# Side-chain replacements in a nanobody against a putative 6-pyruvoyl tetrahydrobiopterin synthase

The target was a putative 6-pyruvoyl tetrahydrobiopterin synthase from *Caenorhabditis elegans*. The site was a largely helical surface, with nonpolar side chains scattered among charged ones.

Target sequence: MFRMPIVTMERVDSFSAAHRLHSEKLSDAENKETFGKCNNSNGHGHNYVWKVKLRGEVDPTSGMVYDLAKLKKEMSLVLDTVDHRNLDKDVEFFKTTVSTSENVAIYMFEKLKSVMSNPSVLYKVTIEETPKNIFTYKGC

Starting nanobody: QLQLVESGGGLVQAGGSMRLSCAASGSISKDWMGWHRQAPGKQRELVAAIDSGFTFYDDSVKGRFTISRDNTKNTVYLQMNSLKVEDTAVYYCARFGFLENPKNYWGQGTQVTVSS

The predicted pose of the binder on its target:
Amino acid sequence: MFRMPIVTMERVDSFSAAHRLHSEKLSDAENKETFGKCNNSNGHGHNYVWKVKLRGEVDPTSGMVYDLAKLKKEMSLVLDTVDHRNLDKDVEFFKTTVSTSENVAIYMFEKLKSVMSNPSVLYKVTIEETPKNIFTYKGC
Amino acid sequence: QLQLVESGGGLVQAGGSMRLSCAASGSISKDWMGWHRQAPGKQRELVAAIDSGFTFYDDSVKGRFTISRDNTKNTVYLQMNSLKVEDTAVYYCARFGFLENPKNYWGQGTQVTVSS
């Protein structure tokens, strides 16, 4: 019986974005207490690292889990929605959702999933807000 | 259930122009919308996308194609200029899923044929 090996693969990219941590569900005082310096009305920015991990069977014809050139194009589409933008002002999702790194990870996963030719192999997304602040989302 | 209907396809000579329309059965003002194409024997590829105030274009069409949206008519357009024979394909309108609305919706497609 032929067993198809399963391999994980990962592509890493980066983007820069500005934002403010602010919730419309909190008072000004509560926002300052909850988010501290990140609530500054002028906003601040991060150089995010975005890691996309796919997991699936190696195709016996091509030898691939997923075409890297295709993944690069699909990731670029998602990156264009956030790169060099203000998350809260320019990205529809973040107009009503606090732009925490947790929510950025959810956003990047779900946007990529919707444009992938084969989303069933999308295993997880990792967002590094800084080298020390790392957030992972696996869907659901 | 959202329905998307493409129109505007047909036969055009190389160098010509054509505008495709995608009429949606409901509001698409906050949706990530796109145009894909599929040539015979090839995989479907994204051509252009629009989400709120930004647009994306595949390198093969950049500078020649323009995606736009009229939210009052729930319609997405693809203006195609300087058409080439390699632009020949069936063009599909799509609404990309997101979170609570996870399903992608596709139109039926409209044929664009560019003759030399």

Numbering runs sequentially along each chain and follows no antibody scheme. All structures and outcomes came from computational prediction, with nothing measured in a laboratory.

At the start, the binder's CDR1 touched target Leu77, Glu92, Lys111 and Val115, while CDR2 reached target Leu77, Asp80, Arg85, Glu92 and Lys111. CDR3 lay against target Phe93 and the helix running from Tyr107 to Val115. Each round altered the incumbent, the best design so far, and was judged against it.

## Round 1: Phe56→Trp

Phe56→Trp in CDR2 slightly improved predicted binding and was carried forward. Phenylalanine had rested on target Leu77 and Asp80. Tryptophan lay against target Leu77 and Lys73 and hydrogen-bonded to Ser76, suggesting a benefit from a broader ring that carries an NH donor.

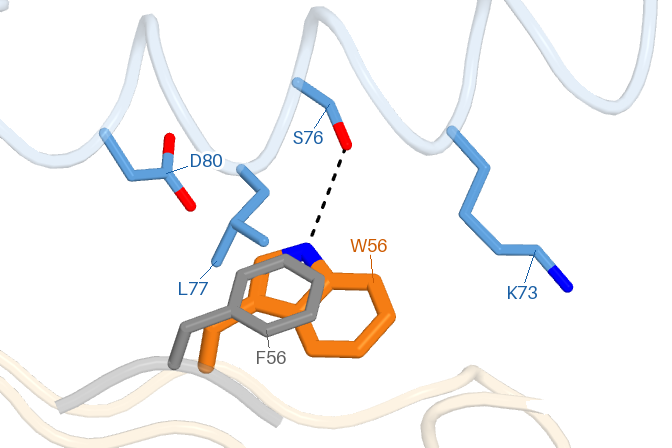
Phe56→Trp, with the old side chain in gray, the new one in orange, and target Lys73, Ser76, Leu77 and Asp80 in blue. Each close-up shows one of several predicted models, with close polar atoms joined by dashes; only those that persist from model to model count as bonds in the text.

## Round 2: Ser52→Lys

With Ser52→Lys in CDR2, predicted binding was essentially unchanged, and serine stayed. Both side chains only grazed target Asp90 and Glu92, so the added positive charge formed no salt bridge despite its acidic neighbors.

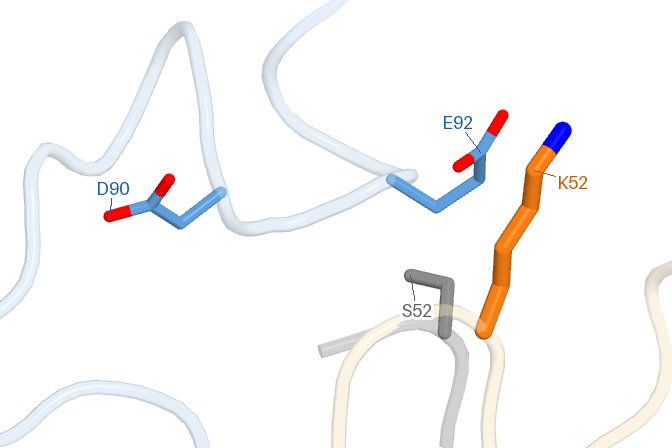
Ser52→Lys beside target Asp90 and Glu92.

## Round 3: Trp56→Tyr

The Trp56→Tyr variant was predicted to bind more weakly and was set aside. Tyrosine kept target Leu77 but lost Lys73 and the hydrogen bond to Ser76. Its smaller ring and differently placed donor apparently could not stand in for the indole.

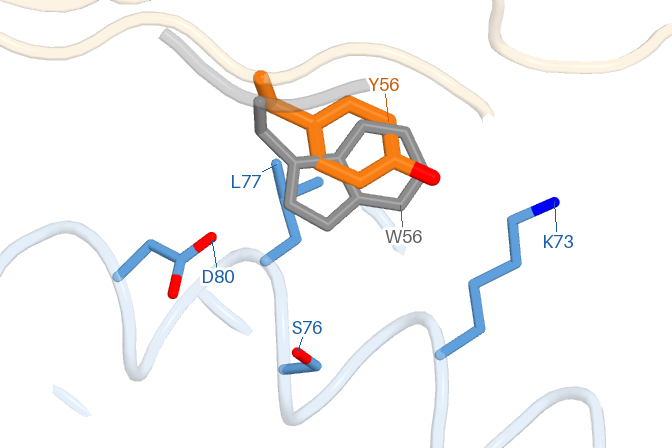
Trp56→Tyr with target Lys73, Ser76, Leu77 and Asp80.

## Round 4: Trp32→Tyr

Trp32→Tyr in CDR1 reduced predicted binding, and the incumbent stood. Tryptophan had touched target Leu77, Val78, Thr81, Lys111 and Val115. Tyrosine retained the last two and hydrogen-bonded to the Leu77 backbone, which seemingly did not repay the lost packing.

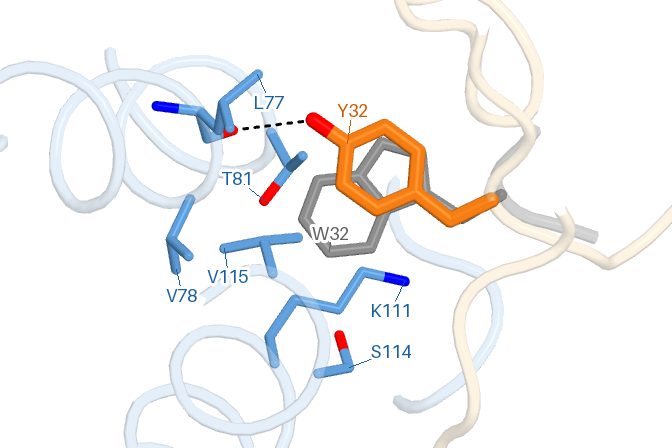
Trp32→Tyr among target Leu77, Val78, Thr81, Lys111 and Val115.

## Round 5: Asn104→Leu

After Asn104→Leu in CDR3, predicted binding was greatly reduced, so asparagine remained. Its amide had hydrogen-bonded to the backbone of target Ser114, which a leucine side chain cannot do. That loss was a plausible cause, but the variant could not be placed reliably enough to read its contacts.

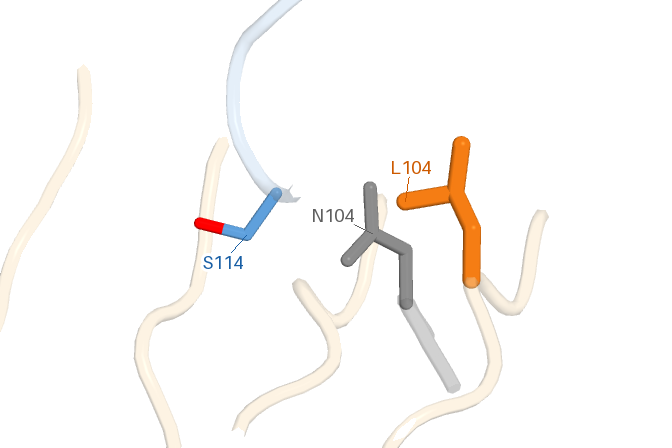
Asn104→Leu near target Ser114.

## Round 6: Phe54→Asn + Trp56→Gln

The CDR2 pair Phe54→Asn + Trp56→Gln left predicted binding about the same and was not adopted. The two rings had covered target Lys73, Leu77, Asp80 and Thr81. In their place, Asn54 hydrogen-bonded to target Arg85 and the Asp80 backbone, and Gln56 to the target's Leu77 backbone. Polar bonds thus appeared able to compensate for aromatic packing here.

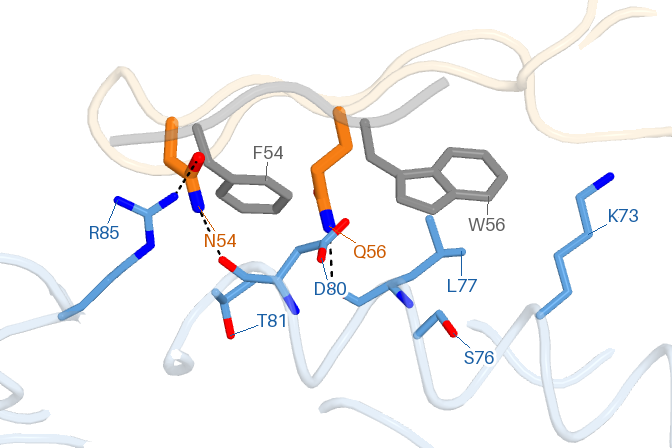
Phe54→Asn + Trp56→Gln with target Lys73, Leu77, Asp80, Thr81 and Arg85.

## Round 7: Trp32→Ser + Gly53→Val

Predicted binding was reduced by Trp32→Ser + Gly53→Val, and neither was kept. Serine exchanged tryptophan's broad packing for a hydrogen bond to target Lys111. In CDR2, valine lost glycine's backbone hydrogen bond to target Arg85 and merely brushed Asp90 and Lys95. Either replacement could have been responsible.

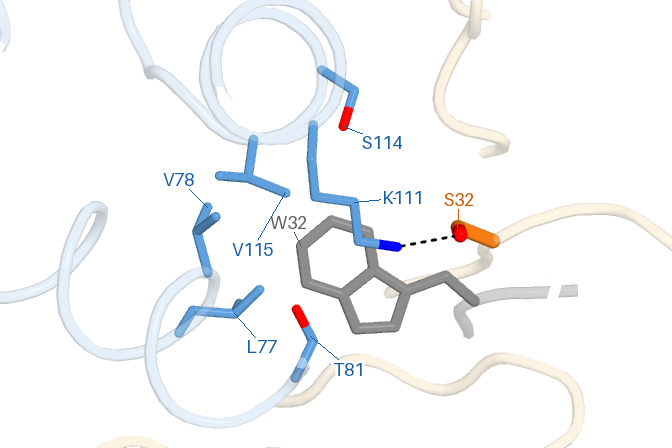
Trp32→Ser among target Leu77, Val78, Thr81, Lys111 and Val115.

## Round 8: Asp51→Glu + Ser52→Gly

The design carrying Asp51→Glu + Ser52→Gly in CDR2 was predicted to bind more tightly and became the incumbent. Asp51, although paired with target Lys111 at the start, had no consistent contact in the preceding incumbent. Glutamate formed that salt bridge and lay against target Glu92, which Gly52 only skimmed. Longer reach and a more flexible backbone may both have helped, but their effects were not separated.

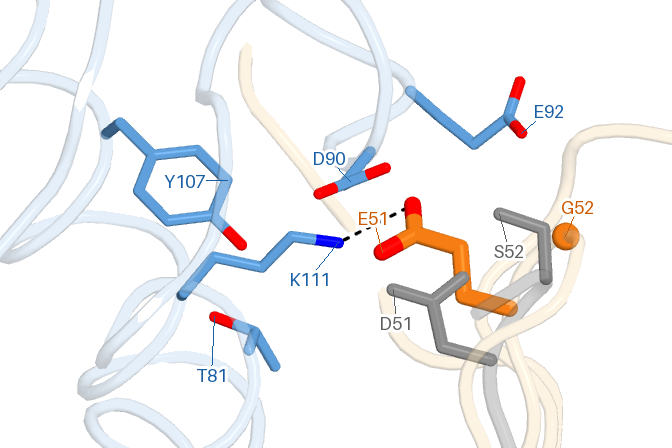
Asp51→Glu + Ser52→Gly with target Asp90, Glu92, Tyr107 and Lys111.

## Round 9: Trp56→Tyr + Phe96→Gln

Trp56→Tyr + Phe96→Gln sharply reduced predicted binding and was discarded. Of target Lys73, Leu77 and Asp80, tyrosine held only Leu77. In CDR3, glutamine traded packing against target Ser114 and Val115 for a hydrogen bond to the Ser114 backbone. The drop exceeded that for tyrosine alone in round 3, hinting that the ring at position 96 mattered too.

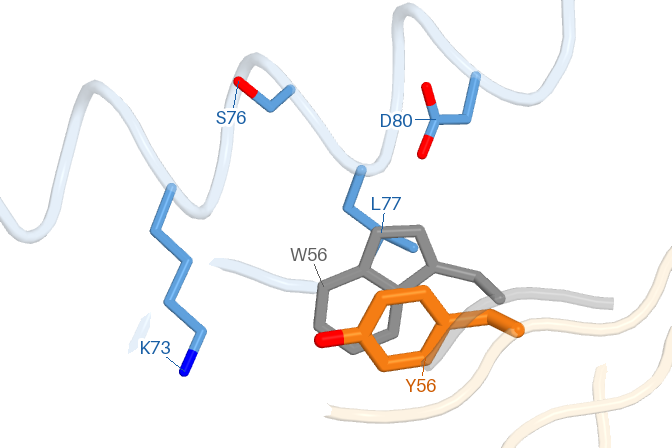
Trp56→Tyr beside target Lys73, Ser76, Leu77 and Asp80.

## Round 10: Lys30→Leu + Gly52→Leu

With Lys30→Leu + Gly52→Leu, the nanobody was predicted to bind more weakly, and the pair was dropped. Lys30 in CDR1 had lightly touched target Glu92, whereas Leu30 found no stable partner. Leu52 remained as marginal as glycine, and binder Glu51 lost its packing against target Glu92. Nonpolar bulk may have been a poor match for this acidic patch.

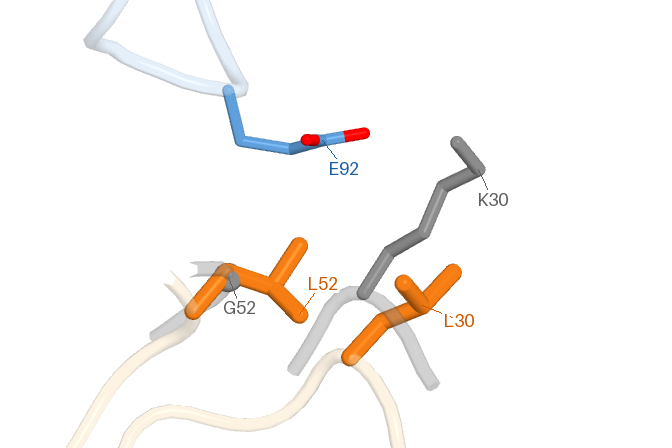
Lys30→Leu + Gly52→Leu near target Glu92.

## Round 11: Glu51→Asp + Trp56→Tyr

Glu51→Asp + Trp56→Tyr reduced predicted binding, leaving the incumbent in place. Aspartate preserved the contacts with target Glu92 and Lys111, while tyrosine gave up target Lys73 and Asp80. Position 56 was therefore the likelier source of the loss.

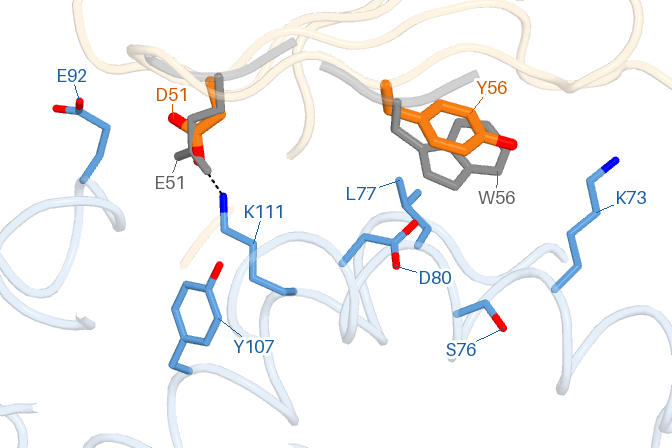
Glu51→Asp + Trp56→Tyr with target Lys73, Leu77, Asp80, Glu92 and Lys111.

## Round 12: Trp56→Tyr

Made alone, Trp56→Tyr also reduced predicted binding and was not retained. Tyrosine held target Leu77 and Asp80 this time, but both it and binder Asp58 lacked the incumbent's packing against target Lys73. This replacement could by itself account for the previous round's result.

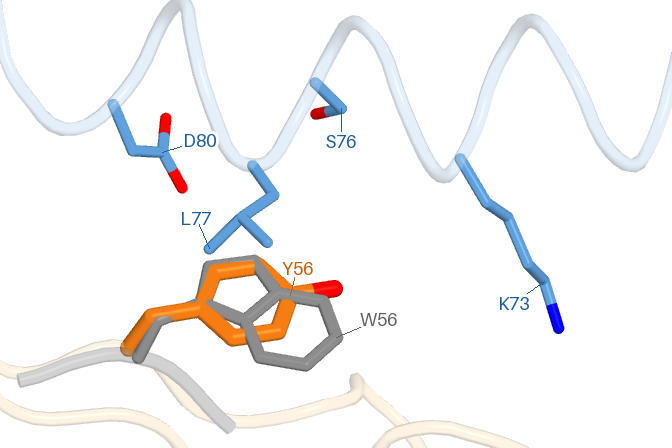
Trp56→Tyr against target Lys73, Ser76, Leu77 and Asp80.

## Round 13: Phe98→Ser

Predicted binding was reduced with Phe98→Ser in CDR3, so phenylalanine stayed. Its ring had nestled among target Phe93, Tyr107, Glu110 and Lys111, while serine made no lasting contact. Those aromatic rings and the aliphatic stems of the charged residues probably favored a large nonpolar partner.

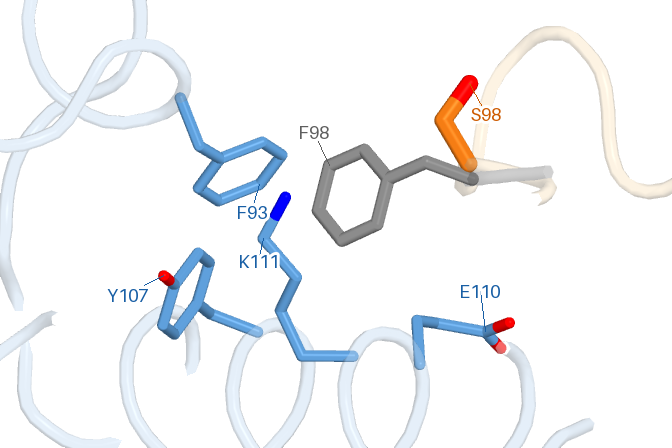
Phe98→Ser among target Phe93, Tyr107, Glu110 and Lys111.

## Round 14: Glu51→Asp + Gly52→Pro

Glu51→Asp + Gly52→Pro made no appreciable difference to predicted binding, and the incumbent continued. Aspartate maintained the salt bridge to target Lys111. Proline met target Glu92 more fully than glycine had, and binder Lys30 formed a salt bridge there, although binder Trp56 lost target Asp80. Glutamate's extra length seemed dispensable in this setting.

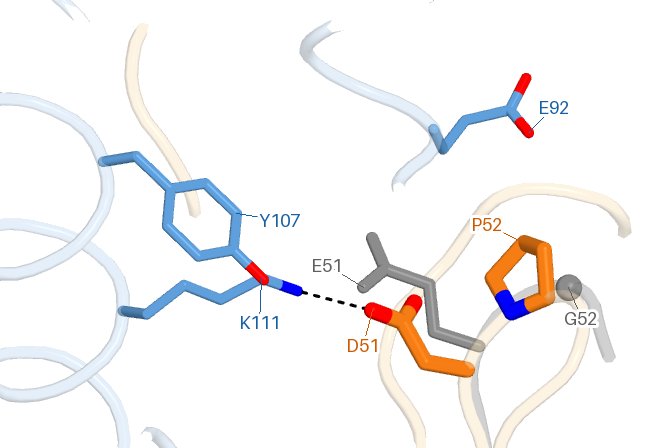
Glu51→Asp + Gly52→Pro with target Glu92, Tyr107 and Lys111.

## Round 15: Trp32→Met + Phe54→Val

The Trp32→Met + Phe54→Val variant was predicted to bind slightly more tightly and took over as incumbent. Methionine kept target Leu77 and Lys111 but not Val115. Valine kept target Asp80, Thr81 and Arg85 but not Leu77. Binder Trp56 regained its hydrogen bond to target Ser76, so the smaller side chains may have let the interface resettle, though neither could be credited alone.

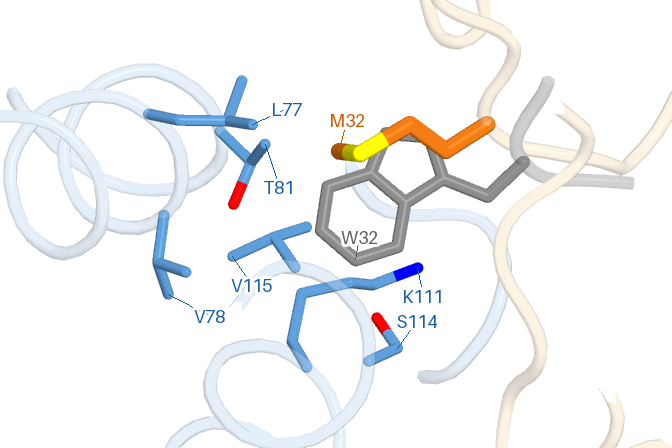
Trp32→Met among target Leu77, Val78, Thr81, Lys111 and Val115.

## Round 16: Trp56→Tyr

On the new incumbent, Trp56→Tyr again reduced predicted binding, and tryptophan was retained. Tyrosine touched only target Leu77, forfeiting Lys73 and the Ser76 hydrogen bond. The preference for tryptophan over tyrosine had survived the changes at binder positions 32 and 54.

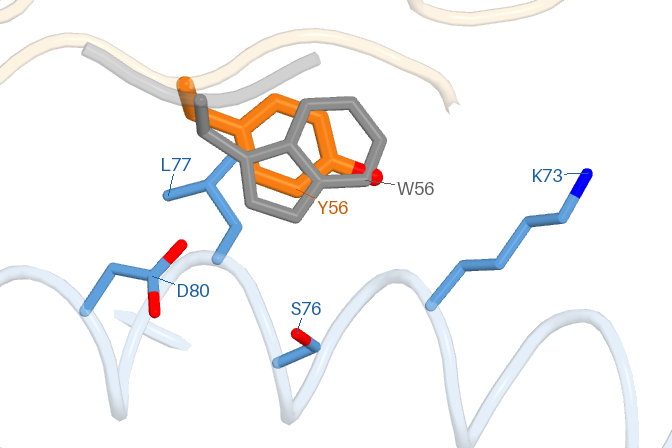
Trp56→Tyr alongside target Lys73, Ser76, Leu77 and Asp80.

## Round 17: Glu100→Asp + Lys103→Gln

Predicted binding was effectively unchanged by Glu100→Asp + Lys103→Gln, which was not carried forward. Neither CDR3 position engaged the target consistently before or after, which probably explained the tolerance.

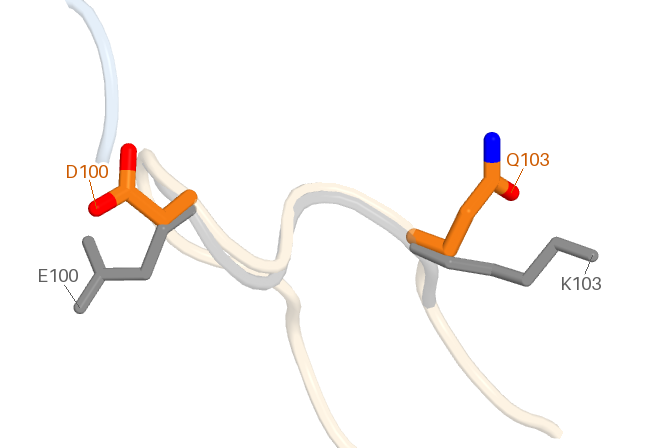
Glu100→Asp + Lys103→Gln, with no target residue near enough to be drawn.

## Round 18: Phe96→Leu + Phe98→Val

With Phe96→Leu + Phe98→Val, the design was predicted to bind far more weakly and was rejected. Leucine kept target Ser114 but lost Val115. Valine scarcely reached target Lys111 and relinquished Phe93, Tyr107 and Glu110. Nonpolar character alone appeared insufficient when both rings were removed.

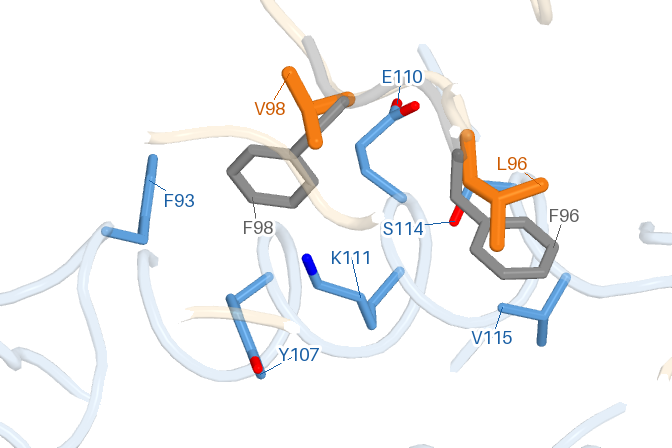
Phe96→Leu + Phe98→Val with target Phe93, Tyr107, Glu110, Lys111, Ser114 and Val115.

## Round 19: Phe96→Tyr

Phe96→Tyr slightly improved predicted binding and was kept. Tyrosine preserved the ring's contacts with target Ser114 and Val115, while elsewhere binder Asp58 gained packing against target Lys73. No hydrogen bond appeared for the added hydroxyl, so the local contacts did not explain the gain.

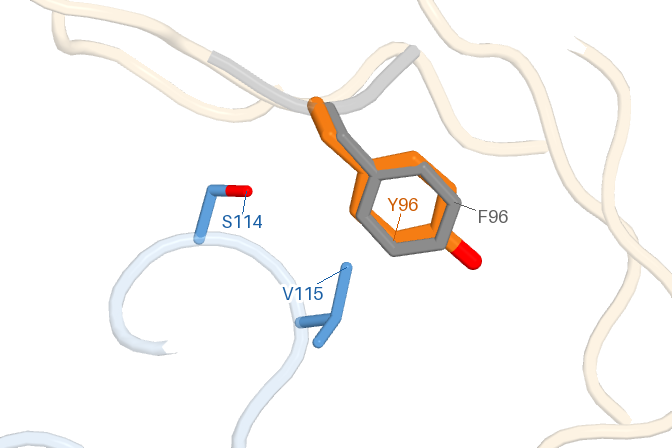
Phe96→Tyr beside target Ser114 and Val115.

## The final design

The best design combined Trp32→Met + Asp51→Glu + Ser52→Gly + Phe54→Val + Phe56→Trp + Phe96→Tyr. It was predicted to bind far more tightly than the starting nanobody, with a confidently modelled interface.

Final sequence: QLQLVESGGGLVQAGGSMRLSCAASGSISKDMMGWHRQAPGKQRELVAAIEGGVTWYDDSVKGRFTISRDNTKNTVYLQMNSLKVEDTAVYYCARYGFLENPKNYWGQGTQVTVSS

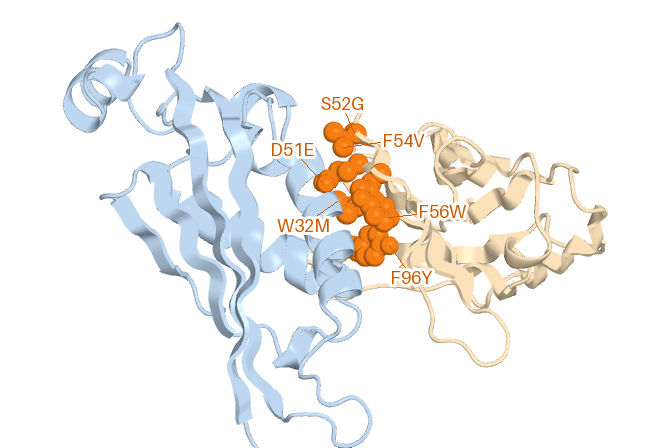
The whole final complex, with the target in pale blue, the binder in pale orange and side chains that differ from the start as orange spheres.

## What this target wants from a binder

In CDR3, the predictions favored two aromatic rings: Phe98 against target Phe93, Tyr107, Glu110 and Lys111, and tyrosine or phenylalanine at binder position 96 over target Ser114 and Val115. They also favored keeping binder Asn104, which bonded to the backbone of target Ser114.

Around target Leu77, they favored tryptophan at binder position 56, reaching to target Lys73 and Ser76, and a sizeable nonpolar residue at binder position 32. Met32 with Val54 slightly surpassed the original aromatic pair, while Asn54 with Gln56 offered a polar alternative comparable to Phe54 with Trp56. An acidic residue at binder position 51 suited target Lys111, as either Glu51 with Gly52 or Asp51 with Pro52.

The predictions disfavored tyrosine at binder positions 32 and 56, leucine at 104, leucines at 30 and 52 together, Ser32 with Val53, and smaller substitutes for the CDR3 rings. At positions 32 and 96, every variant that exchanged packing for a hydrogen bond was predicted to bind more weakly.